# Nanobody variants against a recombinase domain-containing protein

The target is a recombinase domain-containing protein.

Target sequence: MEAATEAILQFLVNKRYIGRRHFPEKKLISSRTKWLSKEERRAFEKEYKTLLSENYLTRTKKRTGKGTEWHIALNPRKIREIYEVL

Starting nanobody, numbered sequentially along the chain: EVQLVESGGRLVRTGGSLRLSCAASGFTFSISDMGWFRQAPGKEREVVAAIWADDDVGTHASFVKGRFTISRDNAKNTVYLQMNSLKPEDTAVYYCAALVPDPYIPGVETMYWGQGTQVTVSS

Predicted starting complex, target first:
Amino acid sequence: MEAATEAILQFLVNKRYIGRRHFPEKKLISSRTKWLSKEERRAFEKEYKTLLSENYLTRTKKRTGKGTEWHIALNPRKIREIYEVL
Amino acid sequence: EVQLVESGGRLVRTGGSLRLSCAASGFTFSISDMGWFRQAPGKEREVVAAIWADDDVGTHASFVKGRFTISRDNAKNTVYLQMNSLKPEDTAVYYCAALVPDPYIPGVETMYWGQGTQVTVSS
């Protein structure tokens, strides 16, 4: 598992973003990926895409005062699998 | 004035352990993301580990995973790098880095660097 992927999952676990409680996706990804090389970023993007497509994360689009942005949470149906890789 | 002062770098044998420290001053440590980078002769500076202000969990580059651990102590304004199972390829100057939030522009951060500490791993 890539370091940035682990950092994102660990944050969502630690702060209890599970189920209906979502966190701004861009903010979290930006903060956890800004130090990566090009190769590390590419590897992270592949892994993150898999997390979404296999429903480890749920995404919702929320309207804010500054526009619309995606928010993410851990899928509660996948939480045991997430704990096993952390 | 932002200052980052690394210490603890020295000569160690392959398989040895070493703990680096970075003392920070001149900025609000608790809200700043911290990291360790390294640069070997003739190579580009590369990230080794990072620890974020909004979580106490650090992450590590794949080439040091399971061997190095980043941690921080907000009471001492200090970030650490515990290095175990050292290899000759870990020989480099290790730099502490801070991403300090701009007090006036939201979402903008400035990167500051320490002077570096030399780690040498002999075979």

All structures and all shifts in binding described here are computed predictions, and none has been checked by experiment.

## Trial 1: A50G

The mutation A50G, in the nanobody's CDR2, underperforms the starting design in silico. A50 only grazes the target's W35, and with glycine in its place the model finds no reliable pose for the complex. Losing the methyl group may remove a little packing or loosen the backbone at the base of CDR2, since so light a contact hardly explains the result alone. The starting design remains the incumbent.

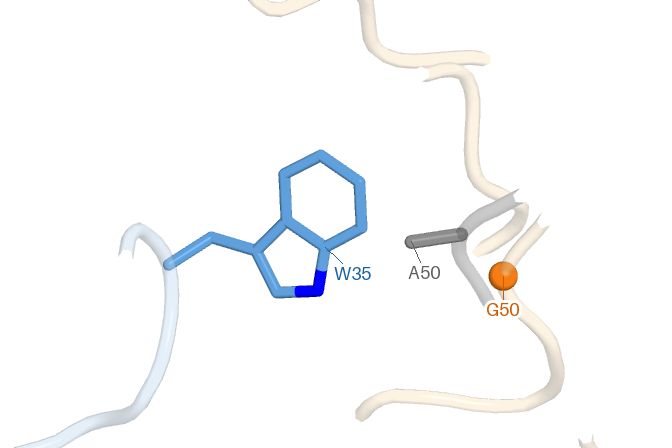
A50G beside target W35, with the old side chain in gray, the new one in orange and the target residue in blue. In every panel, a dashed line is a polar contact in that particular model; the text goes by what most predictions agree on, which may be fewer bonds.

## Trial 2: G35A and L99Y

Together, G35A in CDR1 and L99Y in CDR3 are predicted to strengthen binding. The binder's G35 scarcely reaches the target's W35, whereas A35 packs against it. Y99 keeps the leucine's contacts with target K34 and W35 and adds a hydrogen bond to the K34 backbone. Nearby, binder D33 now rests against K34, and binder A97 against W35.

A closer nonpolar fit around the target's tryptophan, plus a polar anchor beside it, plausibly explains the gain, though neither mutation can be credited separately. Both are carried forward in the new incumbent.

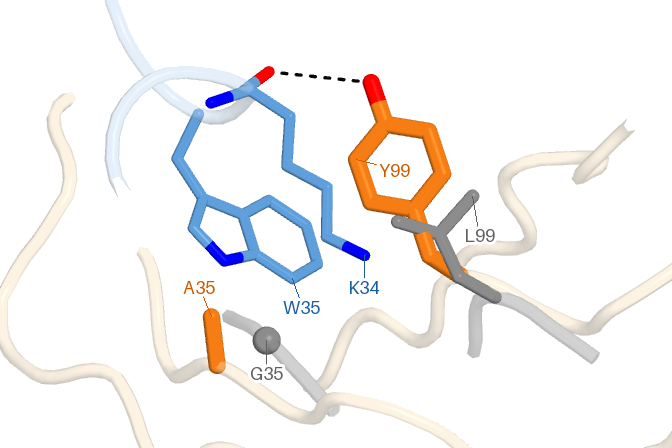
G35A and L99Y with target residues K34 and W35.

## Trial 3: D54S

With D54S in CDR2, the nanobody is far less likely to bind, by the model. In the incumbent, D54 lies against target F11 and forms a salt bridge with target R32. Serine is shorter and uncharged, and the variant has no dependable placement on the target. This particular version of the nanobody may rely on the charge pair to hold CDR2 in position. The incumbent stays.

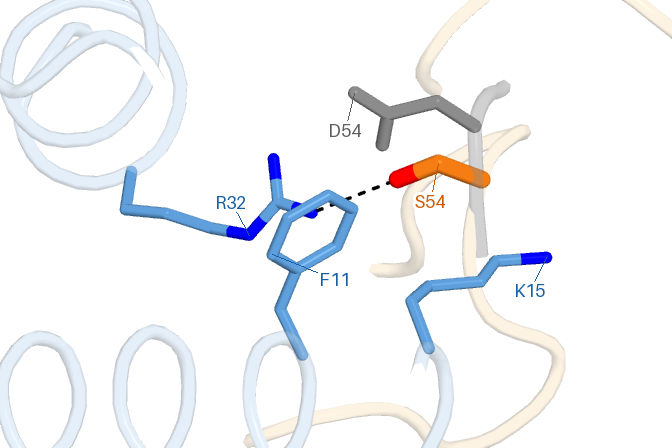
D54S with target residues F11, K15 and R32.

## Trial 4: D54G and Y99M

Combining D54G in CDR2 with Y99M in CDR3 underperforms the incumbent by a wide margin in silico. Glycine removes the side chain that meets target F11 and R32. Methionine remains hydrophobic but lacks the ring and hydroxyl that tyrosine presents to target K34 and W35. The modelled complex is too uncertain to show new contacts, and either change could be responsible. Neither is kept.

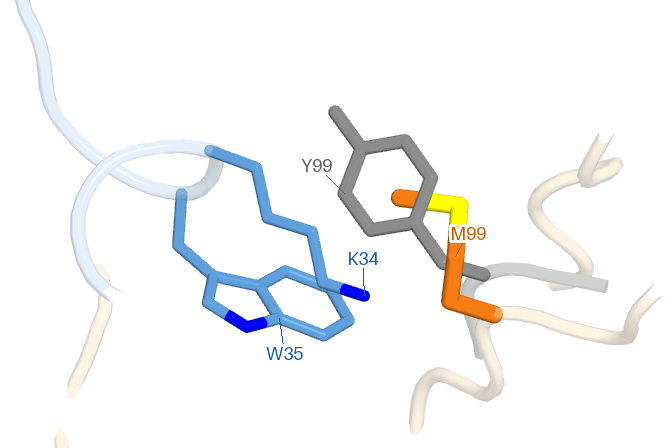
Y99M with target residues K34 and W35.

## Trial 5: D55R and D56W

The adjacent CDR2 mutations D55R and D56W are predicted to weaken binding greatly. Binder D55 touches target F11 and hydrogen-bonds to target N14, while D56 makes no lasting contact. No convincing pose emerges for the variant. Removing two negative charges and adding a positive one probably suits the surface around target K15 and R32 poorly, and the bulky tryptophan could also disturb the loop. The incumbent is unchanged.

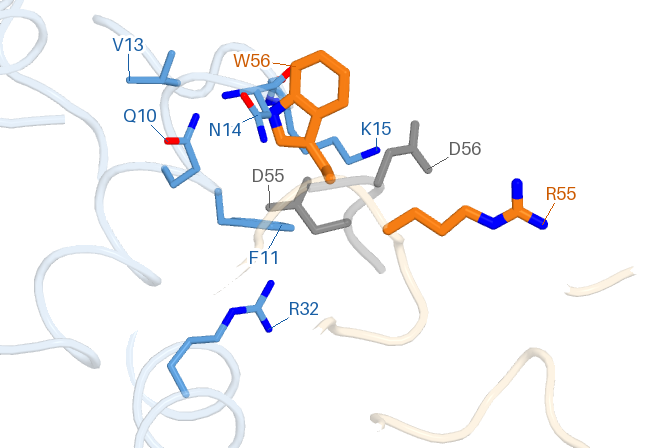
D55R and D56W, laid onto the incumbent's pose, with target residues Q10, F11, V13, N14, K15 and R32.

## Trial 6: D54P and Y99K

By the model, D54P in CDR2 with Y99K in CDR3 makes binding much less likely. Proline cannot reproduce the aspartate's salt bridge to target R32, and it restricts the loop's backbone. Lysine replaces an aromatic ring with a positive charge next to the target's own K34. Both are plausible liabilities, but the pair gives no trustworthy structure and their effects cannot be separated. Both are dropped.

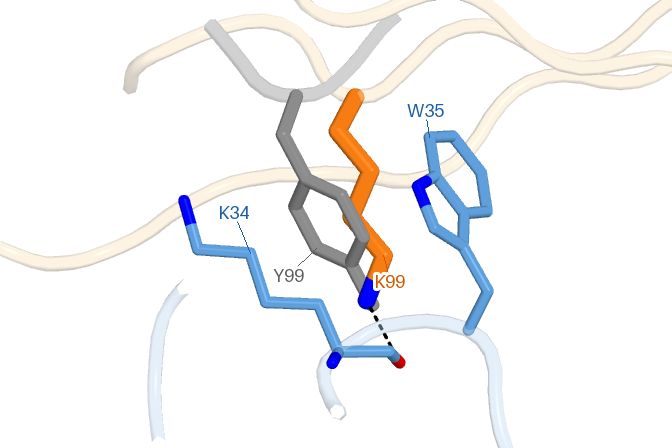
Y99K with target residues K34 and W35.

## Trial 7: D54V

On its own, the CDR2 mutation D54V strongly underperforms in silico. Valine could in principle pack against target F11, as aspartate does, but it offers target R32 neither a charge nor a side-chain hydrogen bond. The model cannot settle on a bound arrangement, which suggests that nonpolar contact alone is not enough here. The incumbent keeps D54.

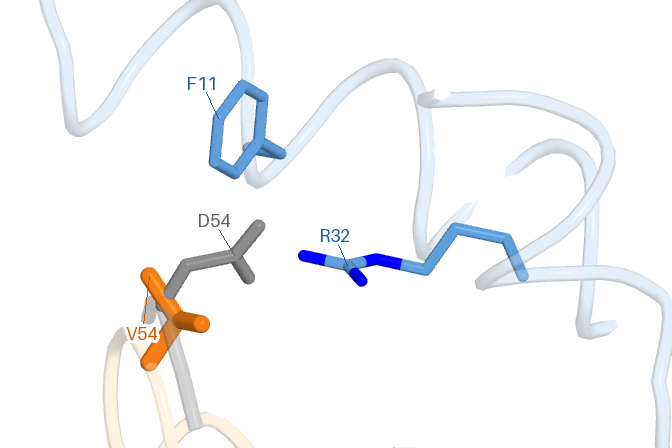
D54V with target residues F11 and R32.

## Trial 8: W52R and D54R

A large loss of binding is predicted for W52R with D54R, both in CDR2. The binder's W52 packs against target A7, S31, R32 and W35 and hydrogen-bonds to the S31 backbone, while D54 pairs with R32. The variant cannot be placed with confidence. It gives up both the broad indole face and the salt bridge, and its arginines are likely to be repelled by target R32. Neither mutation goes forward.

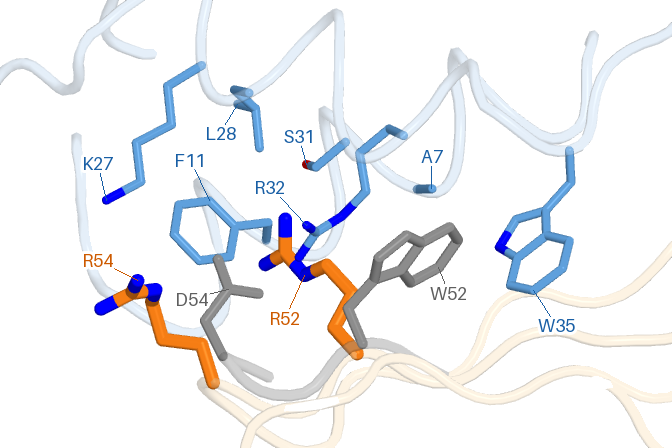
W52R and D54R, laid onto the incumbent's pose, with target residues including A7, F11, S31, R32 and W35.

## Trial 9: W52L

W52L leaves the nanobody far less likely to bind, by the model. Leucine keeps this CDR2 position hydrophobic, yet no reliable complex results. It is probably too small to span target A7, S31, R32 and W35 as tryptophan does, and its side chain has no donor for the S31 backbone. The incumbent stands.

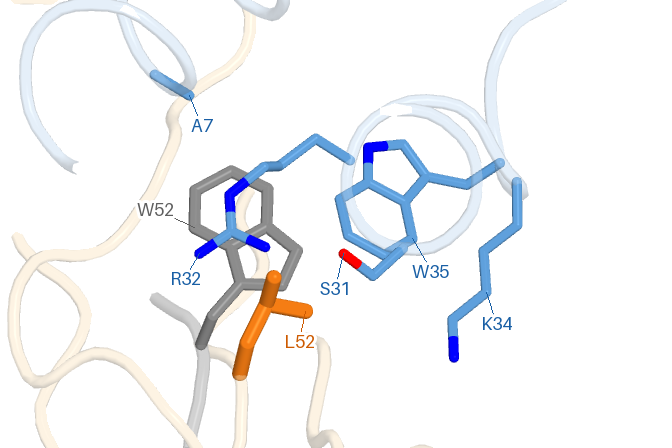
W52L with target residues A7, S31, R32, K34 and W35.

## Trial 10: W52D and Y99I

The pairing of W52D in CDR2 and Y99I in CDR3 is predicted to weaken binding sharply. Both original side chains are aromatic, both lie against target W35, and each hydrogen-bonds to the target backbone, at S31 and K34 respectively. The smaller replacements presumably leave much of that surface uncovered, although the pose is too doubtful to show it. The pair is set aside.

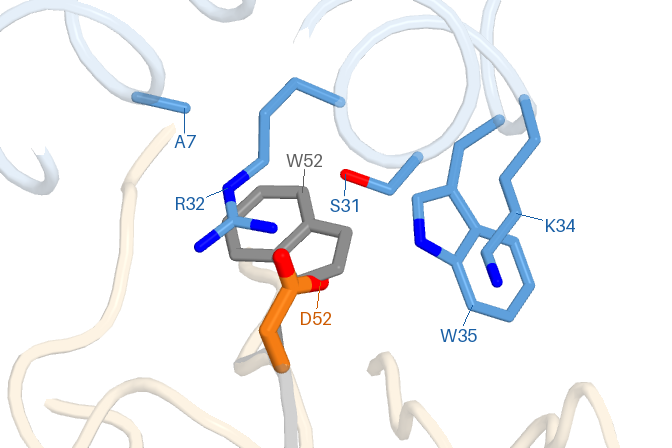
W52D from the double mutant, laid onto the incumbent's pose, with target residues A7, S31, R32, K34 and W35.

## Trial 11: W52D

W52D alone underperforms the incumbent severely in silico. Even with binder Y99 in place, the model finds no credible pose, so the CDR2 change is enough to produce a large loss without Y99I. An aspartate might seem a natural partner for target R32, but any attraction apparently fails to replace the tryptophan's packing and hydrogen bond. W52 is retained.

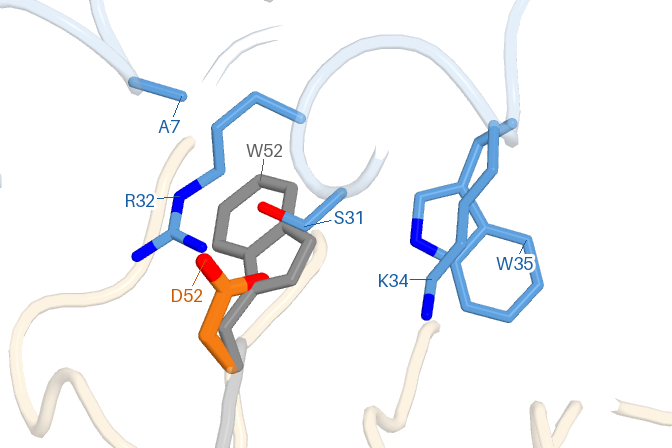
W52D, laid onto the incumbent's pose, with target residues A7, S31, R32, K34 and W35.

## Trial 12: D54S and V57T

With D54S and V57T, both in CDR2, the model rates binding as much less likely. Serine removes the salt bridge to target R32, and threonine puts a hydroxyl on the side chain that rests against target Q10. The bound arrangement is again uncertain. Because D54S alone fares very poorly in this same background, the trial shows only that V57T does not rescue it. The incumbent holds.

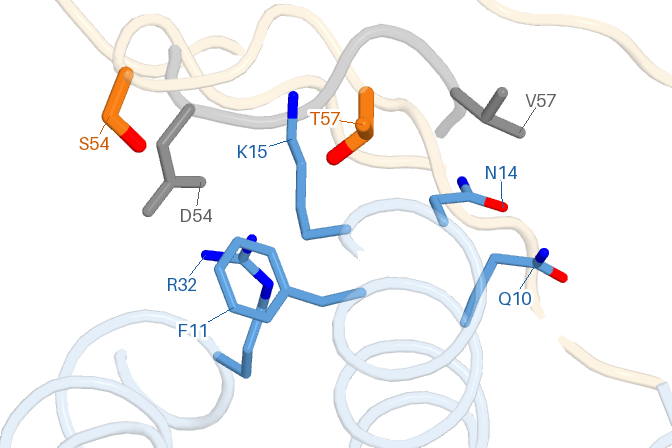
D54S and V57T with target residues Q10, F11, N14, K15 and R32.

## Trial 13: M111L

M111L, in CDR3, outperforms the incumbent in silico. Methionine and leucine both pack against target W35, and with leucine present, binder A50 also closes against that ring. The branched, less flexible side chain may seat the target's tryptophan more snugly among its neighbours. The new incumbent carries G35A, L99Y and M111L.

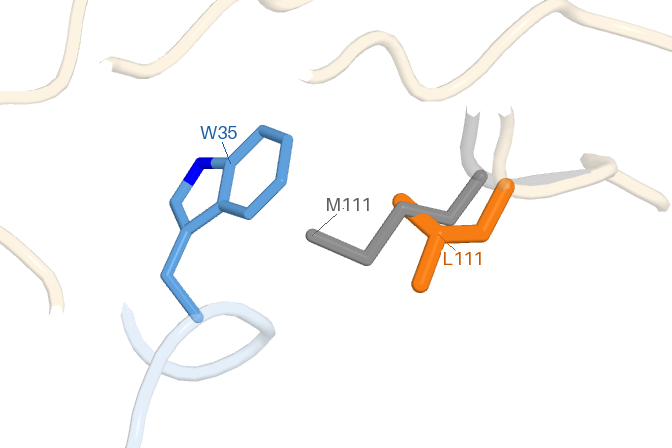
M111L with target residue W35.

## Trial 14: W52Y

The CDR2 mutation W52Y is predicted to weaken binding. In the incumbent, W52 contacts target A7, S31, R32 and W35 and hydrogen-bonds to both the backbone and the side chain of S31. Tyrosine still packs against R32 and W35 and finds a hydrogen bond to the R32 backbone, but it loses A7 and S31. An aromatic ring seems to preserve part of the tryptophan's role, while the larger indole reaches more of the site. W52 stays.

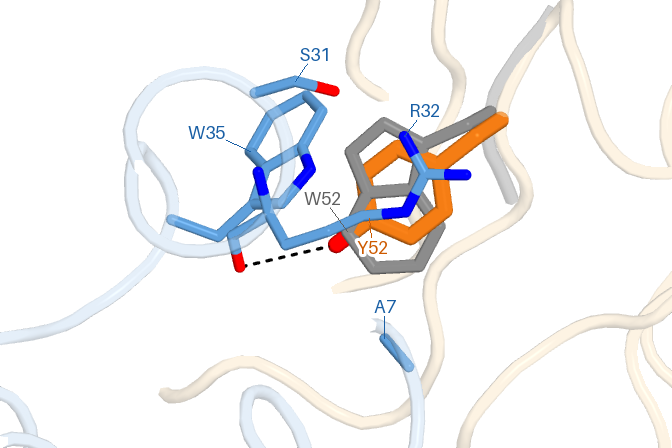
W52Y with target residues A7, S31, R32 and W35.

## Trial 15: D54S and G58S

D54S with G58S, both in CDR2, makes the nanobody more likely to bind, by the model. S54 gives up the aspartate's salt bridge and its contact with target F11, but it hydrogen-bonds to target R32 and, through its backbone, to target K15. Binder D55 takes over the salt bridge to R32 and loses its hydrogen bond to target N14. Binder V57 and T59 gain packing against target A7 and A3 respectively, while the salt bridge from framework K65 to target E6 disappears.

Position 58 has no steady contact with the target as either glycine or serine, so any effect is probably indirect, perhaps through loop shape. Unlike the variants of trials 3 and 12, this one carries G58S and M111L, and either may help the loop accommodate S54. Both new mutations join the incumbent.

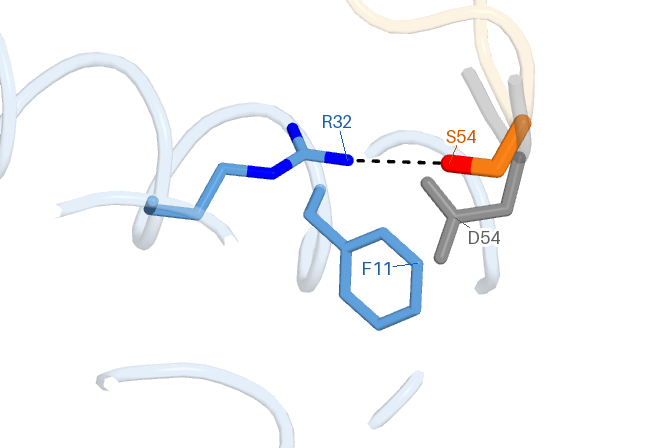
D54S with target residues F11 and R32.

## Trial 16: S54D

The CDR2 reversion S54D performs about level with the incumbent in silico. Aspartate keeps the backbone hydrogen bond to target K15 and restores a salt bridge to target R32. Meanwhile, binder W52 loses its hydrogen bond to the side chain of target S31, and binder V57 loses contact with target A7, which may offset the added charge pair.

This variant differs from the incumbent established in trial 13 only by G58S, which points to G58S as the likelier source of the gain in trial 15. The incumbent keeps S54.

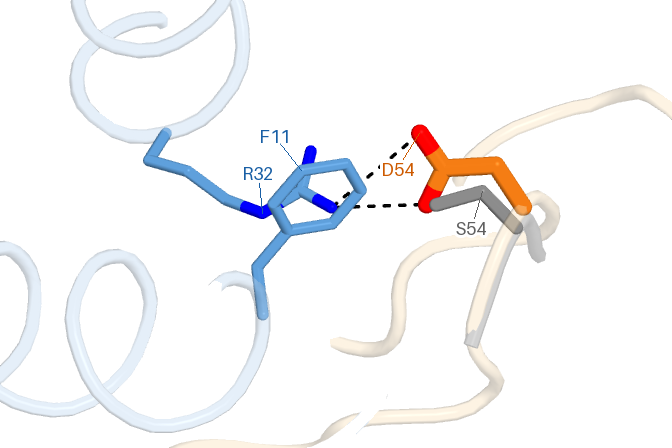
S54D with target residues F11 and R32.

## The design with G35A, D54S, G58S, L99Y and M111L

The best design of the series is the variant from trial 15. It far outperforms the starting nanobody in silico, and its interface is predicted with confidence.

Final sequence: EVQLVESGGRLVRTGGSLRLSCAASGFTFSISDMAWFRQAPGKEREVVAAIWASDDVSTHASFVKGRFTISRDNAKNTVYLQMNSLKPEDTAVYYCAAYVPDPYIPGVETLYWGQGTQVTVSS

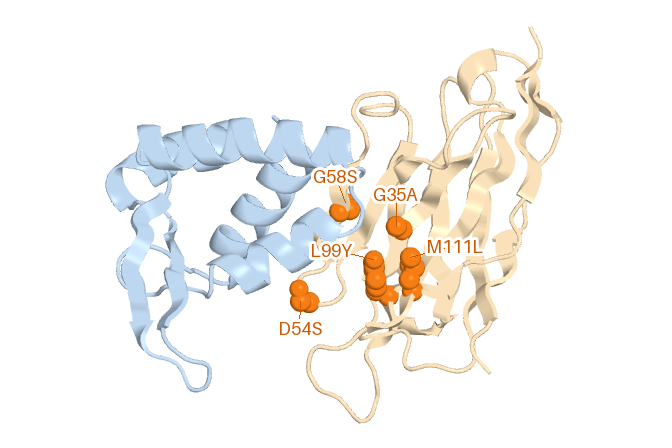
The whole final complex, with the target in pale blue, the binder in pale orange and the side chains that differ from the start as orange spheres.

## What the target wants from a binder

The predictions favor a close nonpolar enclosure for the target's loop residue W35. The binder builds it from small alanines at 35, 50 and 97, the aromatic F37, W52 and Y99, and leucine at 111. The neighbouring target K34 is met by packing from Y99 and salt bridges from binder D33 and E109.

Along the target's helices, the predictions favor tryptophan at binder position 52, where it spans target A7 and R32 and hydrogen-bonds to S31. They also favor an acidic partner for R32 at binder position 54 or 55. With S58 and L111 present, either serine or aspartate serves at 54. Binder V57 and T59 add compact packing against target A3, A7 and Q10.

The changes to avoid, by these predictions, are glycine at 50, valine at 54, serine at 54 without the supporting mutations, and replacement of W52, even by tyrosine. New positive charges facing target K15, R32 or K34 also look unfavorable, although that evidence comes only from paired mutations.